# Designing a minibinder against Ten1

The target was Ten1, a subunit of the telomere-associated CST complex, from Dothideomycetes.

Target sequence: MSGPVPSNLVLLGDLGKCAPGTKVRFLGCVEEYVIKTGTLRLKHDFSASSAPVVANVDIEHVLERVKRSDLELGTWLNVIGHVEHRPEKGVFIQAVAIWDAGNVDLKAYEKAVEKRKEVG

Starting binder, 76 residues: SDEEKDEKIIKLLRELQNLIIKFVLNPTPERKEKVKELIKILKEKGAKSTSKYAPVITERLVDLEDWFESVVKSKQ

In silico complex, binder last:
Amino acid sequence: MSGPVPSNLVLLGDLGKCAPGTKVRFLGCVEEYVIKTGTLRLKHDFSASSAPVVANVDIEHVLERVKRSDLELGTWLNVIGHVEHRPEKGVFIQAVAIWDAGNVDLKAYEKAVEKRKEVG
Amino acid sequence: SDEEKDEKIIKLLRELQNLIIKFVLNPTPERKEKVKELIKILKEKGAKSTSKYAPVITERLVDLEDWFESVVKSKQ
């Protein structure tokens, strides 16, 4: 009865399409960590899409479970969290979990996520 | 130590994601069995974890298993 609910696997660039409260999982690369607010700024979509999309991930509630190496610039992270839309600040994610994705094949990951969208 | 055990579990979760990606892109019986075996191992290790990372392990495993199962069902 009390297990976690599966998240919606999305590309970071599509987070803006998610309704507030949606539980999501996505991959992103650390661009900045804002110590003052406990916010990680992550990016992923470097392709020919329009403007670069940055996700603002609030890690305050999970900070005790985050390793310092996870916050280093250029680290690729898996993020599970809930979408929150903040006026004028864009898409924020209230983190449930983050962890280092290691040496994930980014091109393969993107293709696999896109293939799931076709199925579902 | 608890930290060493957690690092091993986290490393296995990263490997599971990589295996699932490969399975999604080319769903062979060999890849299917490798993913199933690793999920079983991680469920066993996760059930024994008492660290502060246990909730992260559970959240991650649920999501990865869901992804794997969706692919298995789509191929029936």

The site on the target comprised a face of β-strands (K23, R25, N78, I80 and V96 to D100), loops around P4 and R65, and a helix running from A108 to V119. The binder met it mainly through helices 1 and 3. All structures and binding effects here were computed, not measured, and could be mistaken.

Each mutant was compared with the parent sequence, meaning the best design up to that point. Substitutions always refer to the binder.

## Mutant 1

Binding after E7→D/I21→M was tentatively predicted to be reduced. In helix 1, D7 kept the salt bridge to target K67, while M21 retained isoleucine's contacts with target A108, Y109 and A112 and added V104. Binder L25 and R60 lost some packing, but the contacts offered no clear explanation.

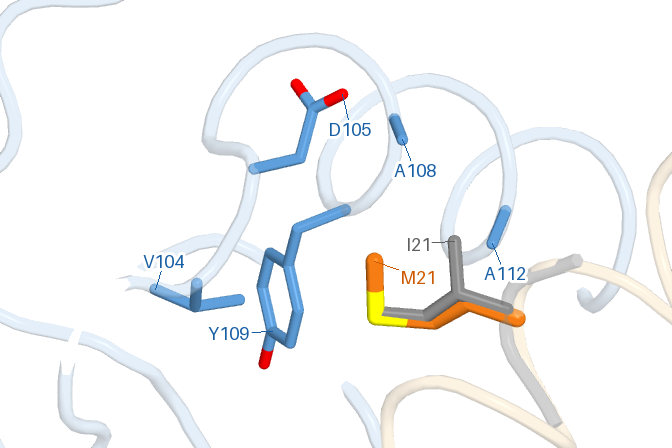
I21→M beside target V104, A108, Y109 and A112, with the old side chain gray, the new one orange and the target's residues blue. Only one of the repeated predictions is pictured each time, with dashes for its possible hydrogen bonds; some don't hold up in repeat predictions, and the text doesn't count them.

## Mutant 2

The R14→Q/S70→V mutant was predicted to gain affinity. Q14 stayed against target A101 but left D100. In helix 3, V70 packed against target R116, which serine had only grazed, and binder R60 no longer lay near the like charge of target R25. Added nonpolar packing and less repulsion may both have helped. This became the parent sequence.

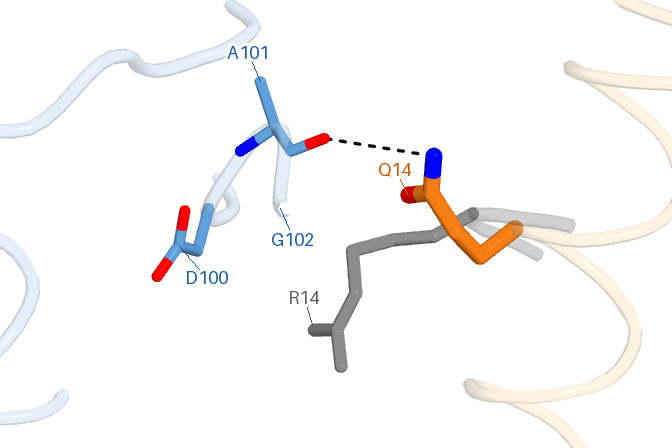
R14→Q beside target D100, A101 and G102.

## Mutant 3

Against the target, V24→T/E59→D/W67→Q performed worse than the parent sequence in the predictions. T24 preserved valine's contacts, but the shorter D59 lost target V96 and the salt bridge to K23. Q67 hydrogen-bonded to target R25 while giving up tryptophan's packing on Y109, A112 and R116. Either helix 3 loss could have been responsible.

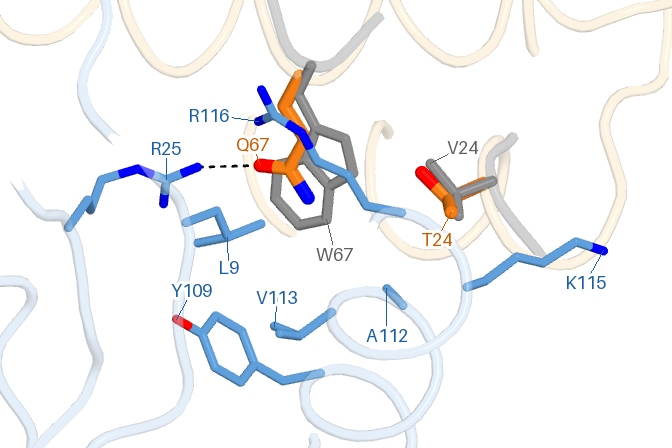
W67→Q and V24→T with target L9, R25, Y109, A112, K115 and R116.

## Mutant 4

The L25→E/E59→Y/V70→E change seemed to hurt predicted binding severely. The complex could not be modelled reliably, so the new contacts were unknown. The mutant put charges where binder L25 and V70 had packed against the target helix and removed the partner of target K23, any of which might have mattered.

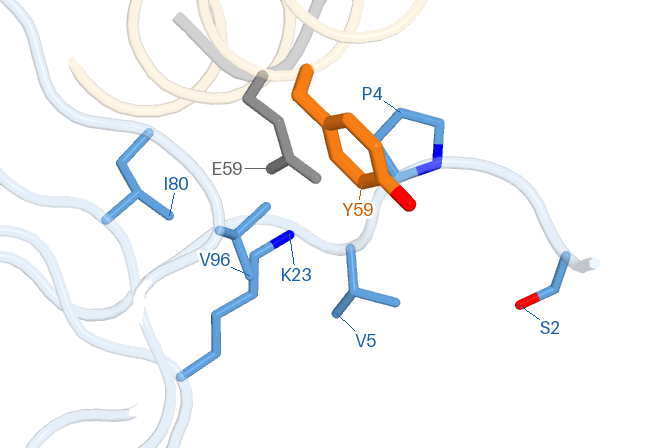
E59→Y near target P4, K23, I80 and V96.

## Mutant 5

Predicted affinity following V24→T/K52→R/R60→A increased greatly. T24 still lay against target A112 and K115, and loop residue 52 remained marginal. A60 kept the contact with target W99, while binder Y53, P55 and V56 gained packing on target K67, R65 and W99, respectively. Removing a long cation may have let helix 3 settle against this basic surface, although no substitution was tested alone. All three were carried into the new parent sequence.

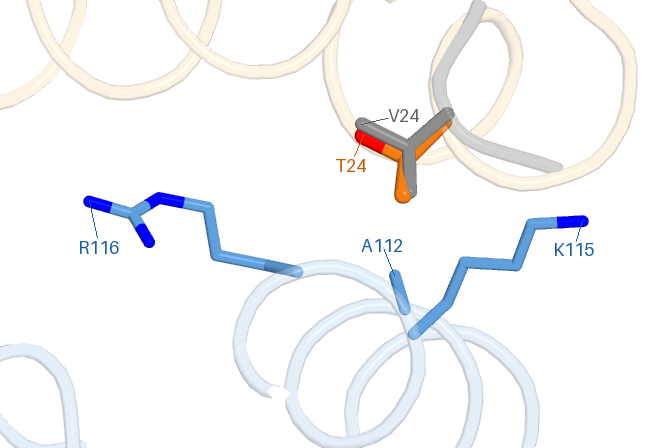
V24→T beside target A112, K115 and R116.

## Mutant 6

Binding after N26→E/Y53→Q/V56→T appeared unchanged in the predictions, so the parent sequence was kept. Loop residue 26 had no stable contact in either form. Q53 lost target K67 and exchanged a hydrogen bond to the I98 backbone for one to the R65 backbone. T56, shaped much like valine, still packed on target A97 and W99.

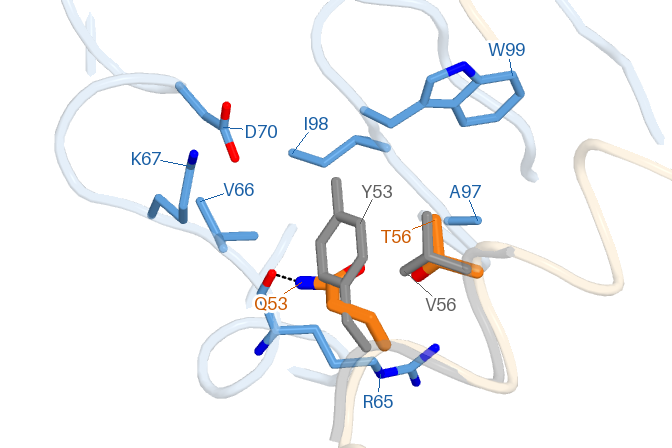
V56→T and Y53→Q with target R65, K67, A97, I98 and W99.

## Mutant 7

The V56→L/A60→G/V62→A mutant was predicted to lose affinity. L56 kept valine's partners, but G60 scarcely reached target W99 and A62 lost target P6. Binder D63 also lost its packing and backbone hydrogen bond with target S7. Thinner packing was a plausible cause, as was glycine's tendency to destabilize helices.

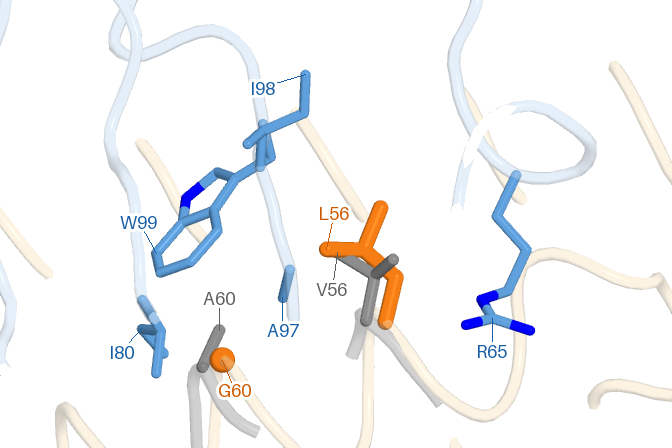
V56→L and A60→G with target I80, A97 and W99.

## Mutant 8

Against the target, G46→A/V56→T was computed to perform on par with the parent sequence, which was retained. Position 46, in helix 2, made no lasting target contact before or after. T56 again matched valine against target A97 and W99, suggesting that a hydroxyl was tolerated there.

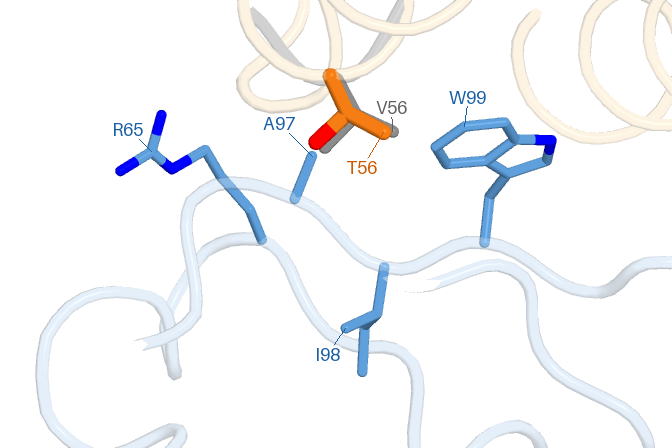
V56→T beside target R65, A97, I98 and W99.

## Mutant 9

The Q17→W/Y53→Q change seemed to hurt predicted binding badly. W17 packed against target L27, A101, V104 and Y109 but lost glutamine's hydrogen bond to R25. Q53 held only the backbone of target R65. Because Y53→Q had been tolerated in mutant 6, the likelier cause was the bulky ring replacing a polar contact at 17.

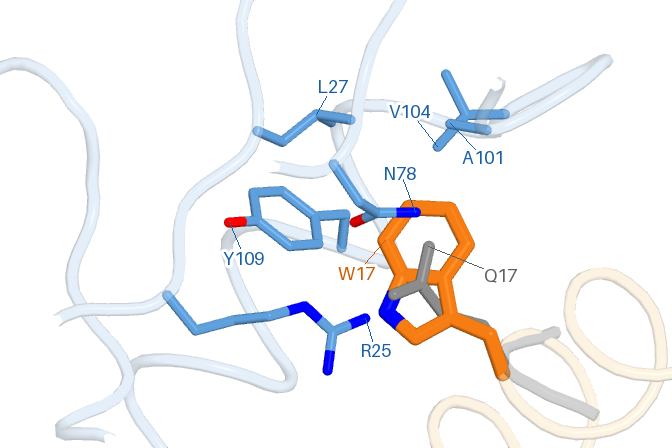
Q17→W among target R25, L27, A101, V104 and Y109.

## Mutant 10

Predicted affinity following E59→S/D63→K/L64→M decreased. S59 lost the salt bridge to target K23. K63 lost the hydrogen bonds to target S7 and placed a positive charge against R25. M64 reached target W99, but binder T58 and V62 lost their packing on the target's N-terminal prolines. Removing acids from this basic patch probably outweighed the gain.

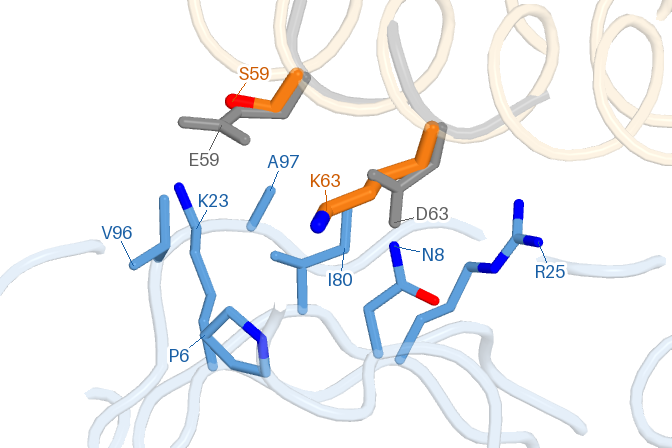
D63→K and E59→S with target K23, R25, I80, V96 and A97.

## Mutant 11

Binding after Y53→R/V56→T/V62→T was provisionally predicted to be unchanged, and the parent sequence stayed. R53 traded tyrosine's contacts for a salt bridge to target D70 and a hydrogen bond to the R65 backbone. T56 kept target W99 but not A97, and T62 kept target P4 but not P6. The new polar contacts may have offset the lost packing.

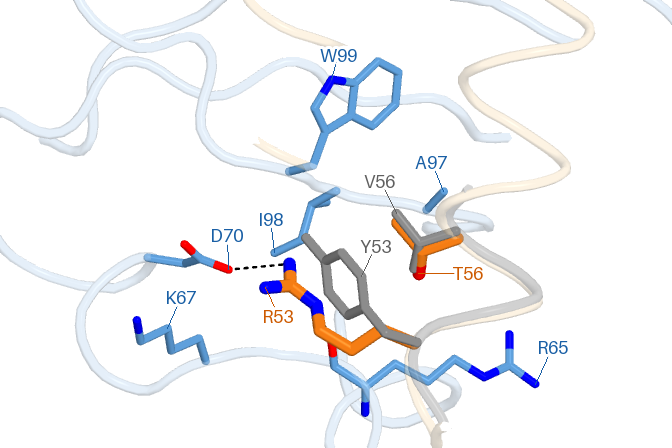
Y53→R and V56→T with target R65, K67, D70, A97 and W99.

## Mutant 12

The E59→F/V62→M/V70→S mutant was expected to lose affinity. F59 packed on target V96 and A97 but could not pair with K23, and M62 lost target P6. S70 hydrogen-bonded to target R116 but no longer reached V119. The missing salt bridge echoed earlier mutants, though all three substitutions removed contacts.

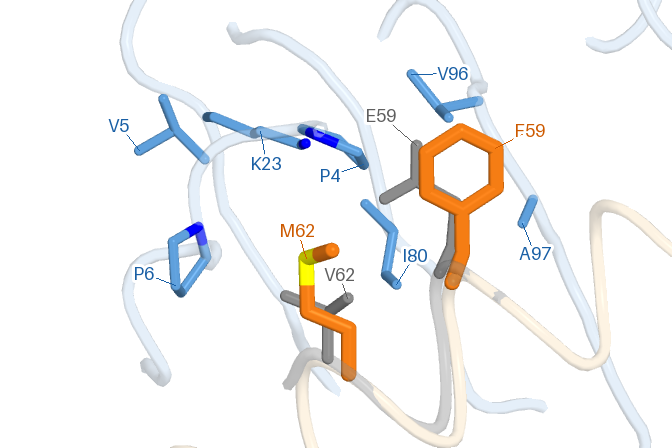
E59→F and V62→M with target P4, P6, K23, V96 and A97.

## Mutant 13

Against the target, I21→T/V70→T performed on par with the parent sequence in the models and was not adopted. T21 kept target A108 and A112 but lost Y109, which binder W67 picked up. T70 preserved packing on target R116 and V119. Threonine's branched shape apparently sufficed at both positions.

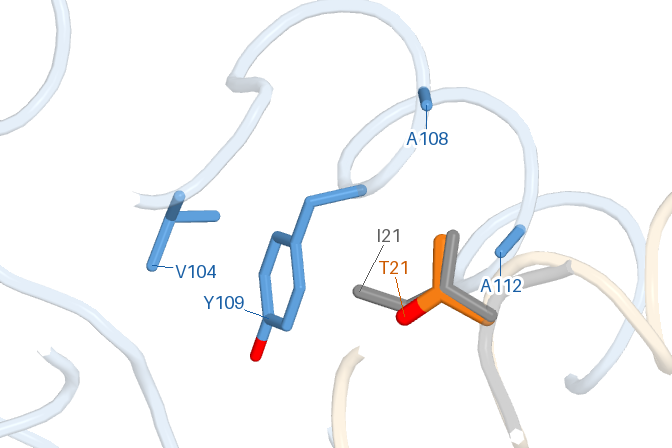
I21→T beside target A108, Y109 and A112.

## Mutant 14

The I21→F/E59→Y change seemed to weaken predicted binding sharply. F21 lost target A108. Y59 packed widely, adding target I80, but formed no salt bridge with K23, and binder Y53, V56 and T58 each lost packing. The large rings may have disturbed the seating of both helices.

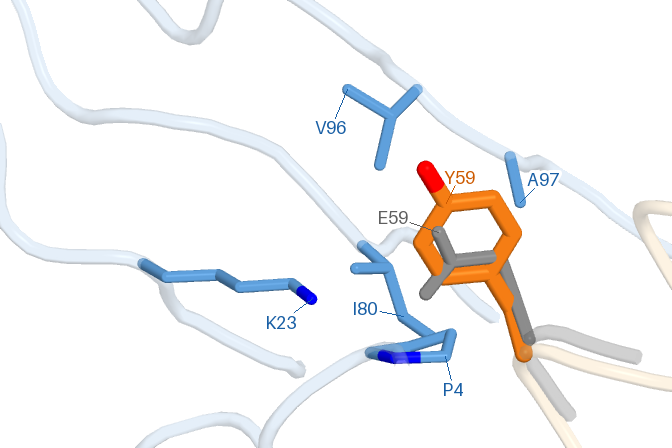
E59→Y among target P4, K23, I80, V96 and A97.

## Mutant 15

Predicted affinity following L13→W/L25→T/V56→A decreased. In helix 1, W13 extended beyond target W99 to R25 and N78, while T25 lost target A108. A56 lost target W99 and only brushed A97. Binder D6 gained a salt bridge to target K67, but shrinking two nonpolar side chains, or crowding by tryptophan, may have cost more.

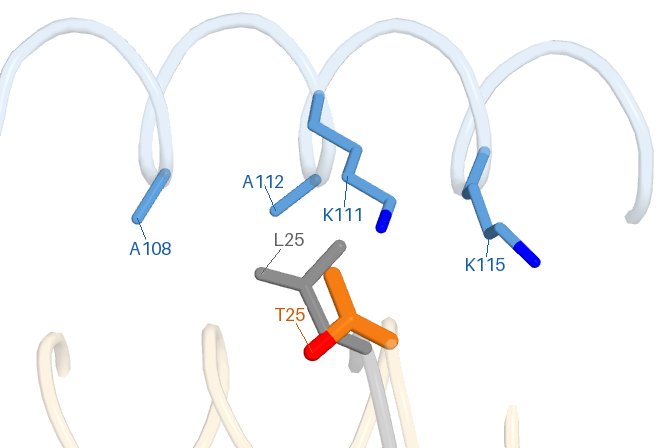
L25→T beside target A108, K111, A112 and K115.

## Mutant 16

Binding after L13→M/V62→L/V70→Y was tentatively predicted to be unchanged, leaving the parent sequence in place. M13 kept target W99, and L62 kept target P4 while exchanging P6 for V5. Y70 retained valine's packing and added a hydrogen bond to the backbone of target R116. These positions seemed to accept such replacements without net benefit.

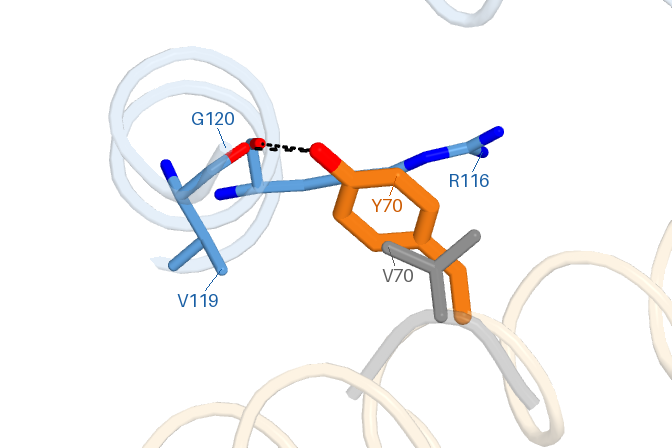
V70→Y beside target R116, V119 and G120.

## Mutant 17

The V56→T/D66→E mutant was predicted to keep the affinity of the parent sequence, which was retained. T56 held target A97 and W99. E66, like aspartate, packed on target P6 and formed a salt bridge with R116, suggesting that either acid could span this gap.

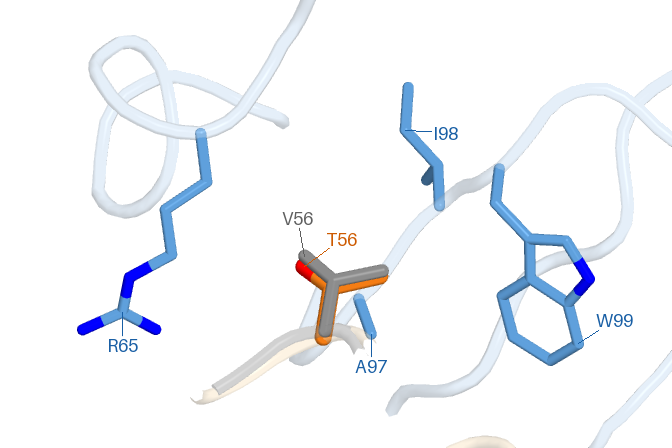
V56→T with target R65, A97, I98 and W99.

## The final design and the target's preferences

The best design was mutant 5, carrying R14→Q/V24→T/K52→R/R60→A/S70→V. It was predicted to bind far better than the starting binder, with a confidently modelled interface.

Final sequence: SDEEKDEKIIKLLQELQNLIIKFTLNPTPERKEKVKELIKILKEKGAKSTSRYAPVITEALVDLEDWFEVVVKSKQ

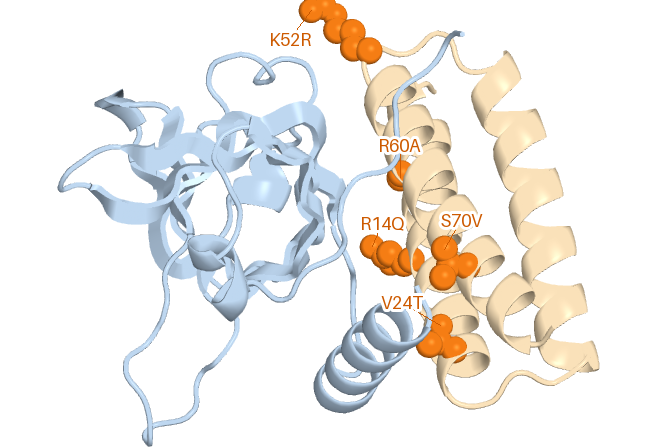
The final complex, with the target pale blue, the binder pale orange and side chains that differ from the start as orange spheres.

Because substitutions came in groups, each positional preference was an inference. Along helix 3, the predictions favored acids facing the target's basic residues: glutamate at 59 for K23, aspartate at 63 for S7 and R25, and either acid at 66 for R116. They also favored alanine at 60 and valine or threonine at 56, both against target W99, and tryptophan at 67 against target L9 and the target helix. Binder position 62 accepted valine, threonine or leucine, 70 accepted valine, threonine or tyrosine, and 53 accepted tyrosine, glutamine or arginine.

Along helix 1, the predictions favored glutamine at 14 beside target D100 to G102, and at 17 for its hydrogen bond to target R25. Leucine or methionine suited 13. Isoleucine or threonine at 21, threonine at 24 and leucine at 25 covered the target helix around A112.

The predictions argued against replacing binder E59, since every mutant that did so fared worse. They also disfavored designs with large rings at 13, 17 or 21, lysine at 63, glycine at 60, or reduced nonpolar packing at 25, 56 or 67. More contacts did not make up for a poor match in shape or charge.